User: What is the target, and where does the binder sit?

Advisor: It is a DUF4890 domain-containing protein from Sphingobacterium, possibly just one domain. The site spans its hydrophobic first helix, the following loop and a lysine-rich helical region. Structures and outcomes here are computed, not measured: each effect comes from comparing predicted complexes.

User: The target sequence is: MKKALITTAFTLLLSLSLFAQTKPKGIFLHHTKVMDALNMTPEQRTKIIEIRKATDVKVITEDASLSEAEKKKAMTAMYRKRTKEQHEVLTEEQLKKLKQMQADAKKEN

The starting design, an 89-residue minibinder, is: SLEEIIIVYTLQIIIVSRIIRIIRRRIRRLSRIISRLERRGSGSGERRRQRRIEKLEFIINDLNWILSKYQQLKAIIQKLLSITIQLAQ

Predicted starting complex, target first:
């Protein structure tokens, strides 16, 4: 029927529109390239890695007692905690440089 | 008819839901590989192991972006289905 074809075409166009968006490039503080770029001290590098391990979302994703909505909320909170704690390890100068790296990565995408 | 539109949206939701499950399964598999690599600790080949972990994390980041797009598509189709059902009543 003509309406089924139109409905299918509409959904395909929506799909193309969603995937045409630019994918943001990830910057991960525990990656050696990023740690080197920020001139992190050995103590800072250890703390960054430890915070990542302490804020692992695996325990949330594998918890069968949580609904999908509960998992999403808990993971969002965990990532916010990770970001807050890792940024507290960095100096103001390092944070300024990280912000610049994030801006440069968005521009290159 | 509105019933034909409802059937199409329902089928699309089923298909997109299967795609979402496949992507989640792949993310879980890659996450387990990272956990195995992290448990080996420091030693010979540590730099090579770290590079492999970093590559896998970039792949997971890409898959999470793709997953987000399919989740957005599913949410839009679900809203369209809900509206169409209301119009048919």
């Amino acid at each position: 029927m003509k309406k089924a074809l139109i409905t299918t075409a509409f959904t395909l166009l929506l799909s193309l529109s969603l995937f045409a968006q630019t994918k943001p490039k990830g910057i991960f503080l525990h990656h050696t390239k990023v740690m080197d770029a920020l001139n992190m001290t050995p103590e800072q590098r250890t703390k960054i890695i430890e915070i990542r391990k302490a804020t692992d979302v695996k325990v949330i994703t594998e918890d069968a007692s949580l609904s999908e909505a509960e998992k999403k909320k808990a993971m969002t909170a965990m990532y916010r905690k990770r970001t807050k704690e890792q940024h507290e390890v960095l100096t103001e100068e390092q944070l300024k440089k990280l912000k610049q790296m994030q801006a440069d990565a968005k521009k290159e995408n | 008819s509105l019933e034909e539109i409802i059937i199409v949206y329902t089928l699309q939701i089923i298909i997109v839901s299967r795609i979402i499950r496949i992507i989640r399964r792949r993310i879980r598999r890659l996450s387990r590989i990272i956990s195995r690599l992290e448990r080996r600790g420091s030693g010979s080949g540590e730099r090579r192991r770290q590079r492999r972990i970093e590559k896998l994390e970039f792949i997971i980041n890409d898959l999470n972006w793709i997953l987000s797009k399919y989740q957005q598509l599913k949410a839009i189709i679900q809203k369209l289905l809900s509206i169409t059902i209301q119009l048919a009543q």

In the binder's second helix, Glu57 hydrogen-bonds to target His30 and His31 and forms a salt bridge with Arg52. Is E57D expected to increase affinity?

Advisor: Yes, an increase is expected. Asp57 keeps those bonds and packs against target Phe28 and His31, while binder Asn61 gains a hydrogen bond to the target backbone. The shorter acid probably lets the loop settle closer. This becomes the reference, the best design so far, on which further changes are made.

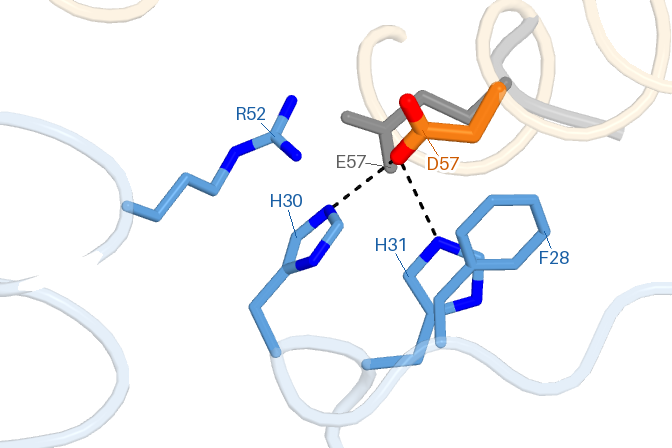
E57D beside target Phe28, His30, His31 and Arg52, with the old side chain gray, the new one orange and target residues blue. Throughout, dashed lines are the polar contacts of just the one model drawn; a bond that most other predictions lack is treated as absent in the text.

User: Arg25 and Arg36, in the binder's first helix, have no lasting target contacts. I'm curious whether R25H/R36D leaves the target bound more firmly.

Advisor: More firmly, by prediction, so this is the new reference. Asp36 pairs with target Lys58, while His25 makes no stable contact. Shedding positive charge near lysines plausibly helps, though neither change is tested alone.

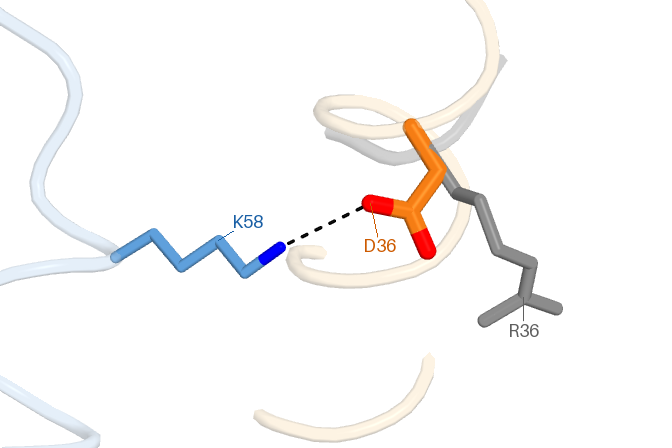
R36D with target Lys58.

User: Binder Arg24 grazes target Glu68, Arg39 pairs with target Asp56, and binder Leu67 has no regular partner. Is R24L/R39Q/L67E harmful or helpful?

Advisor: Neither, the model suggests, so the reference stands. Glu67 forms a salt bridge with target Lys72, but the one to Asp56 goes, and Leu24 only brushes Lys72. Gains and losses may cancel.

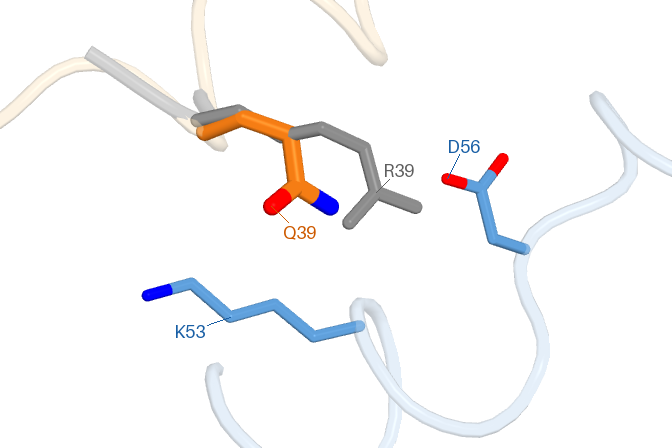
R39Q with target Lys53 and Asp56.

User: Binder Ser35 hydrogen-bonds to target Asp56, while binder Glu38 and Asp62 pair with target Arg52 and Lys23. What happens to binding in the S35N/E38D/D62T variant?

Advisor: It is predicted to go down. Asn35 and Asp38 keep those links, but Thr62 cannot form a salt bridge, and binder Arg28 loses target Thr61 and Glu68. No single change can be blamed.

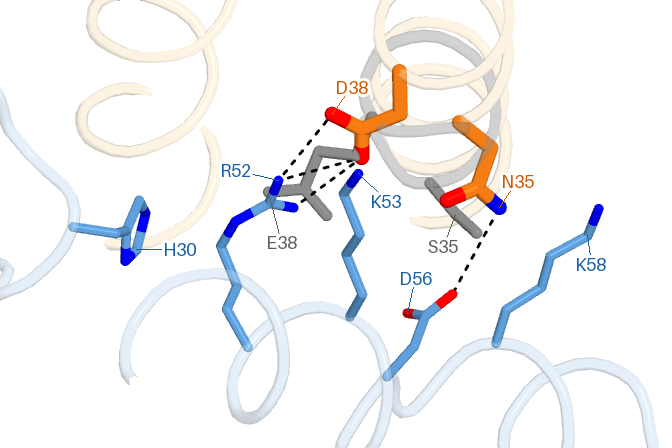
E38D and S35N near target Arg52, Lys53 and Asp56.

User: Binder Glu54 and Phe58 both lie against target His31; Glu54 also bonds to the target's Thr32 backbone, and Phe58 touches its Phe28. After E54Q/F58M, does the binder bind more or less avidly?

Advisor: Far less avidly, in the model. Gln54 loses the backbone bond and Met58 loses His31. The loop seems to favor the acid, the aromatic ring, or both.

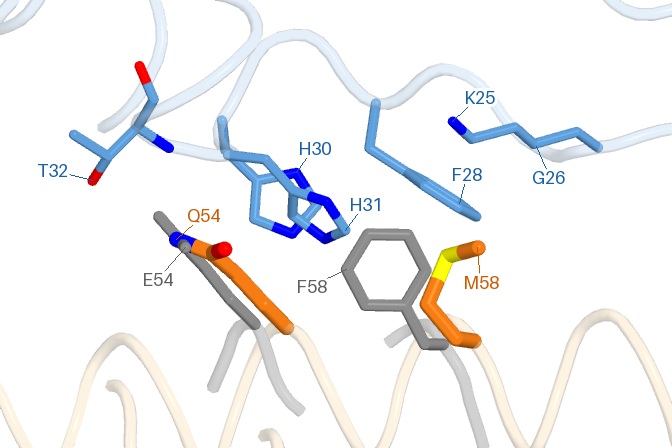
F58M and E54Q by target Phe28, His31 and Thr32.

User: Binder Arg39 pairs with target Asp56. Does R39Q alone compromise binding?

Advisor: No, it matches the reference in predicted binding. Gln39 hardly reaches Asp56, so that salt bridge appears dispensable.

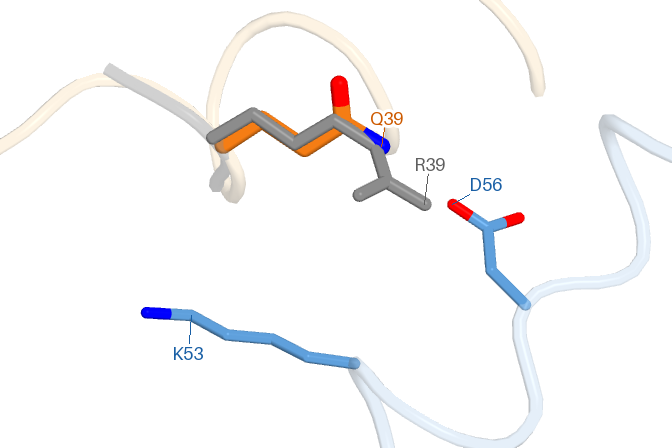
R39Q with target Lys53 and Asp56.

User: Binder Arg28 touches target Thr61 and pairs with Glu68, close to the like-charged Lys71. Binder Tyr70 rests on target Phe19. Is R28F/Y70L expected to increase affinity?

Advisor: No; no change is expected. The binder's new Phe28 meets target Thr61 and Met75, and Leu70 still covers Phe19. Added packing and relieved repulsion may offset the lost salt bridge.

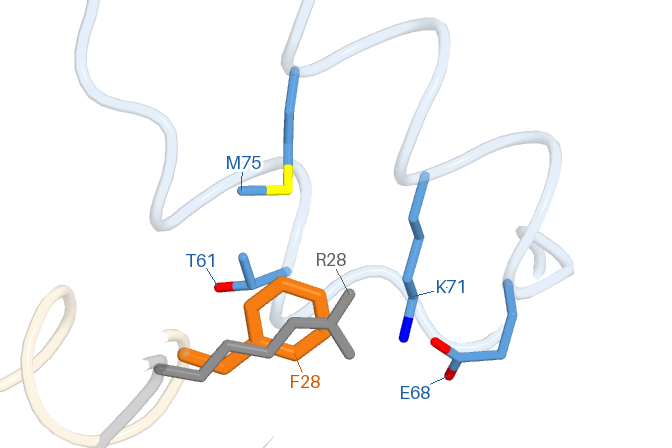
R28F among target Thr61, Glu68, Lys71 and Met75.

User: Near the binder's N-terminus, Ile5 leans on target Lys3. I'd like to know whether I5V holds the target more firmly.

Advisor: No, just as firmly, by prediction. Val5 still reaches Lys3, so the extra carbon seems unnecessary.

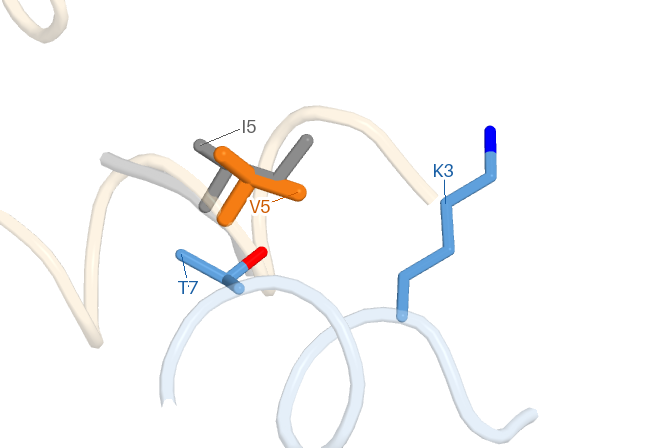
I5V with target Lys3 and Thr7.

User: Binder Asp57 engages target Phe28, His30, His31 and Arg52. Is D57I harmful or helpful?

Advisor: Very harmful, the prediction suggests. The model cannot place this variant reliably, so its contacts are unknown. Isoleucine presumably fails because it offers neither hydrogen bonds to the histidines nor charge for the arginine.

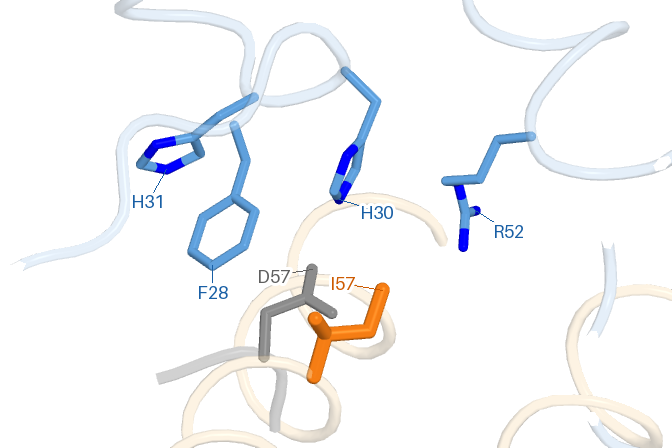
D57I with target Phe28, His30, His31 and Arg52.

User: Binder Glu4 touches target Lys3 and bonds to the backbone of Met1 and Ala4. What happens to binding in the E4T variant?

Advisor: Predicted binding stays put. Thr4 retains only packing on Ala4, suggesting that bonds to this tip of the target add little.

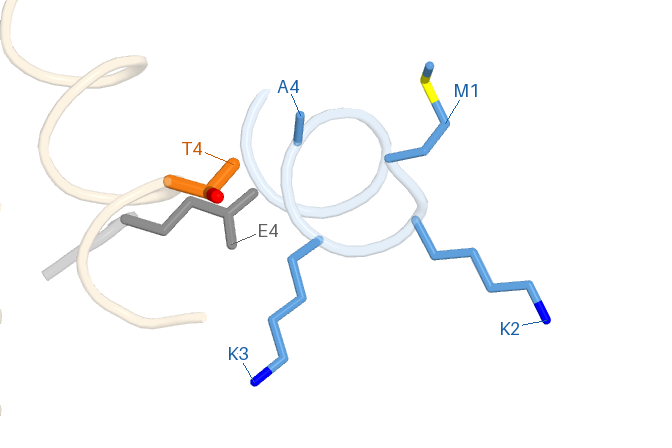
E4T beside target Met1, Lys3 and Ala4.

User: Binder Arg39 still pairs with target Asp56. After R39A, is binding more or less avid?

Advisor: Apparently neither; modelled binding looks unchanged. Ala39 makes no lasting contact, again implying that the salt bridge is optional.

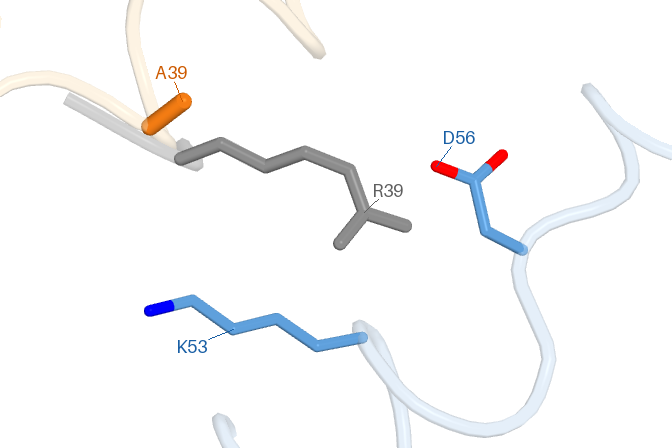
R39A with target Lys53 and Asp56.

User: Binder Arg24 grazes target Glu68, Arg28 sits by target Thr61, Glu68 and Lys71, and Arg39 pairs with target Asp56. Does R24L/R28F/R39Q compromise binding?

Advisor: No, it is a predicted improvement and becomes the reference. Binder Phe28 nestles among target Thr61, Glu68, Lys71 and Met75, Leu24 lies against Lys72, and Gln39 against Lys53. Binder Arg21 and His25 now engage Glu68. Each change appeared in a neutral variant, so the combination may matter, with hydrophobic groups covering the lysines' carbon chains in place of repelling arginines.

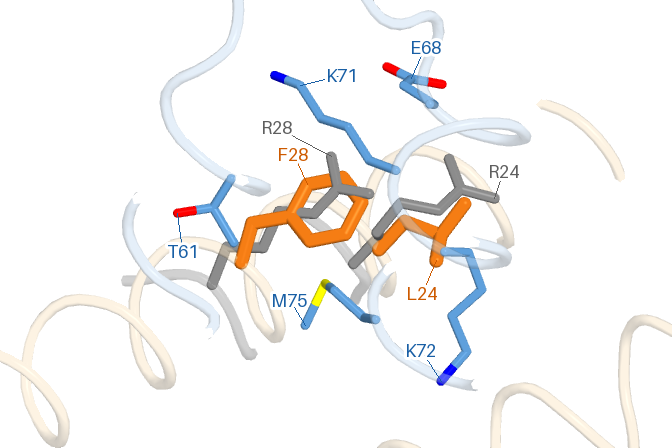
R28F and R24L with target Thr61, Glu68, Lys71, Lys72 and Met75.

User: Leu67, in the binder's second helix, now skims target Lys72. Is L67E expected to increase affinity?

Advisor: Yes, an increase is expected, giving a new reference. Glu67 forms a salt bridge with Lys72, the likely source of the gain. The same change sat in an earlier neutral variant, so its surroundings seem to matter.

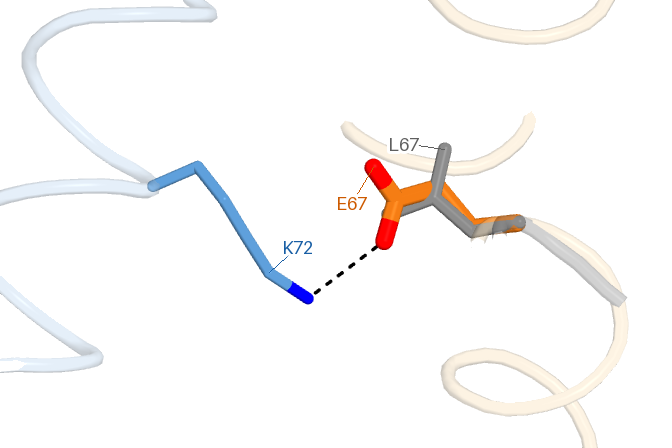
L67E with target Lys72.

User: Binder Ser1 scarcely meets target Lys3. I wonder whether S1W leaves the target bound more firmly.

Advisor: No, predicted binding is just as firm. Trp1 makes equally little contact, so its bulk probably goes unused.

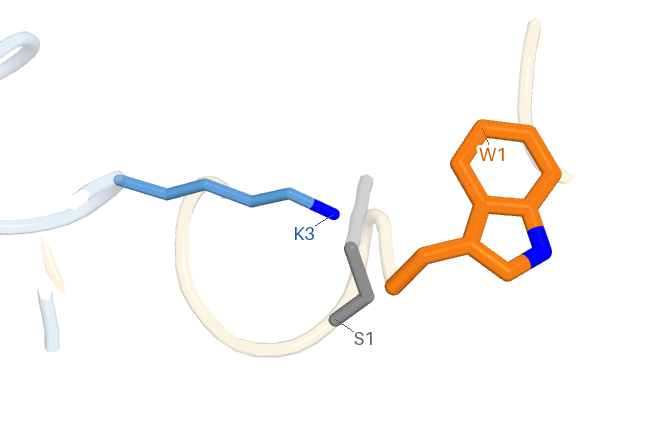
S1W near target Lys3.

User: Binder Asp62 forms a salt bridge with target Lys23. Is D62N harmful or helpful?

Advisor: Neither, according to the model. Asn62 hydrogen-bonds to Lys23, so a neutral polar partner seems sufficient.

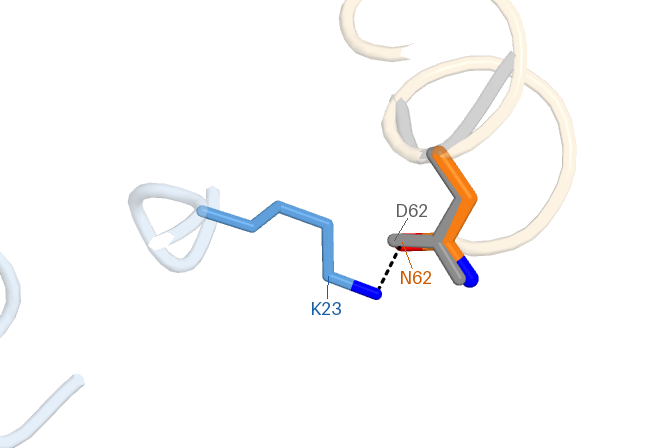
D62N with target Lys23.

User: Binder Arg32 lies across target Thr61 and Glu62. What happens to binding in the R32S variant?

Advisor: It is expected to stay put. Ser32 hydrogen-bonds to Thr61, and binder Asp36 packs against target Lys58, perhaps compensating for the lost bulk.

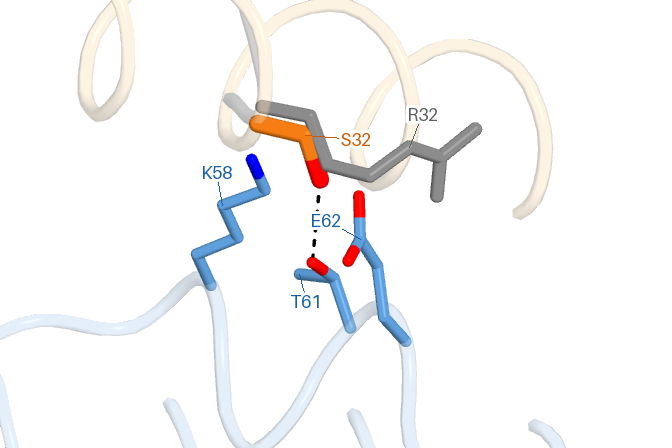
R32S with target Lys58, Thr61 and Glu62.

User: Binder Ser1 is just within reach of target Lys3, and Asp57 bonds to target His30 and His31. After S1W/D57M, is binding more or less avid?

Advisor: Less avid, by prediction. Trp1 rests on Lys3, and Met57 touches target Phe28 and His30 but forms no hydrogen bonds. Since S1W alone is neutral, D57M is the likely cause, consistent with the isoleucine result.

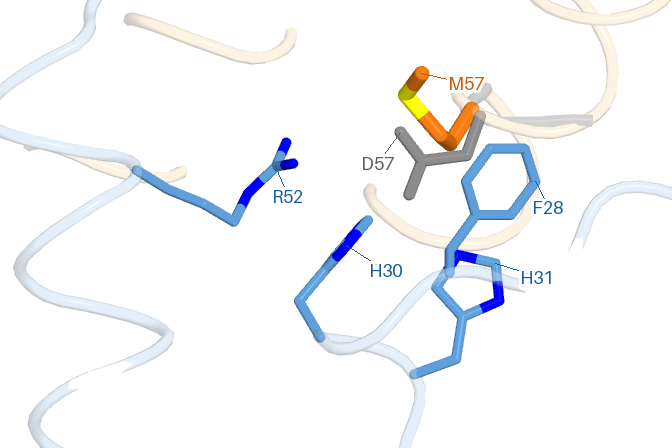
D57M with target Phe28, His30, His31 and Arg52.

User: Binder Tyr70 rests on target Phe19, and binder Leu73 on target Ser15 and Leu18. Does Y70K/L73I compromise binding?

Advisor: Yes, severely in the prediction, which yields no trustworthy arrangement of the complex. Leucine at 70 was tolerated alongside R28F, so a charge against this hydrophobic helix may be the trouble, though isoleucine's branching at 73 could also fit poorly.

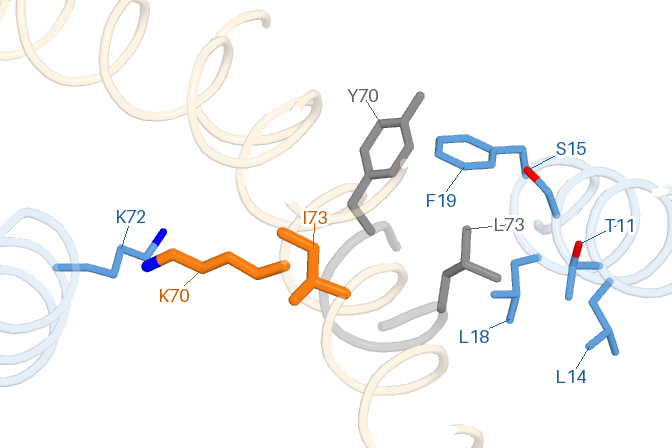
L73I and Y70K laid onto the earlier design's pose, near target Ser15, Leu18 and Phe19.

User: Which design is best overall?

Advisor: The one carrying R24L/R25H/R28F/R36D/R39Q/E57D/L67E. It is predicted to bind far better than the start, with a confidently modelled interface.

Its sequence is: SLEEIIIVYTLQIIIVSRIIRIILHRIFRLSRIISDLEQRGSGSGERRRQRRIEKLDFIINDLNWIESKYQQLKAIIQKLLSITIQLAQ

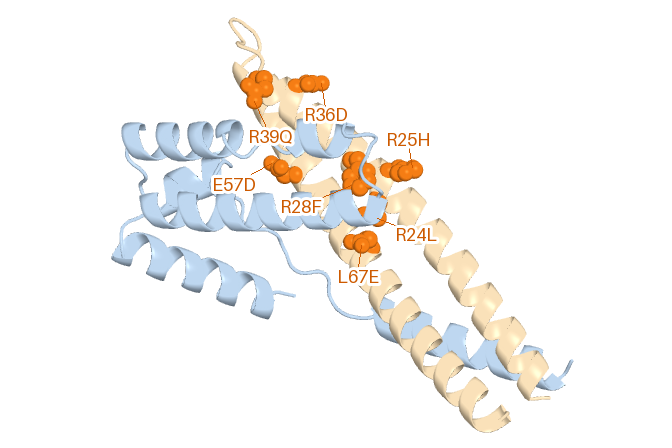
The whole final complex, with the target pale blue, the binder pale orange and side chains that differ from the start as orange spheres.

User: What does this target want from a binder?

Advisor: At the target's loop around His30 and His31, the predictions favor a short acid at binder position 57, with Glu54 and Phe58 kept alongside. Along its hydrophobic helix, they favor retaining nonpolar packing from binder Tyr70 and Leu73; binder Trp65, Ile77 and Leu80 also pack there but are untested.

Facing the target's lysines, they favor an acid at binder position 67 and, within combined changes, an acid at 36 and hydrophobic residues at 24 and 28. Binder positions 1, 4, 5, 32, 39 and 62 tolerate the single changes tried. The predictions argue against a hydrophobic residue at 57, the combinations E54Q/F58M, Y70K/L73I and S35N/E38D/D62T, and probably arginines crowded against the target's lysines.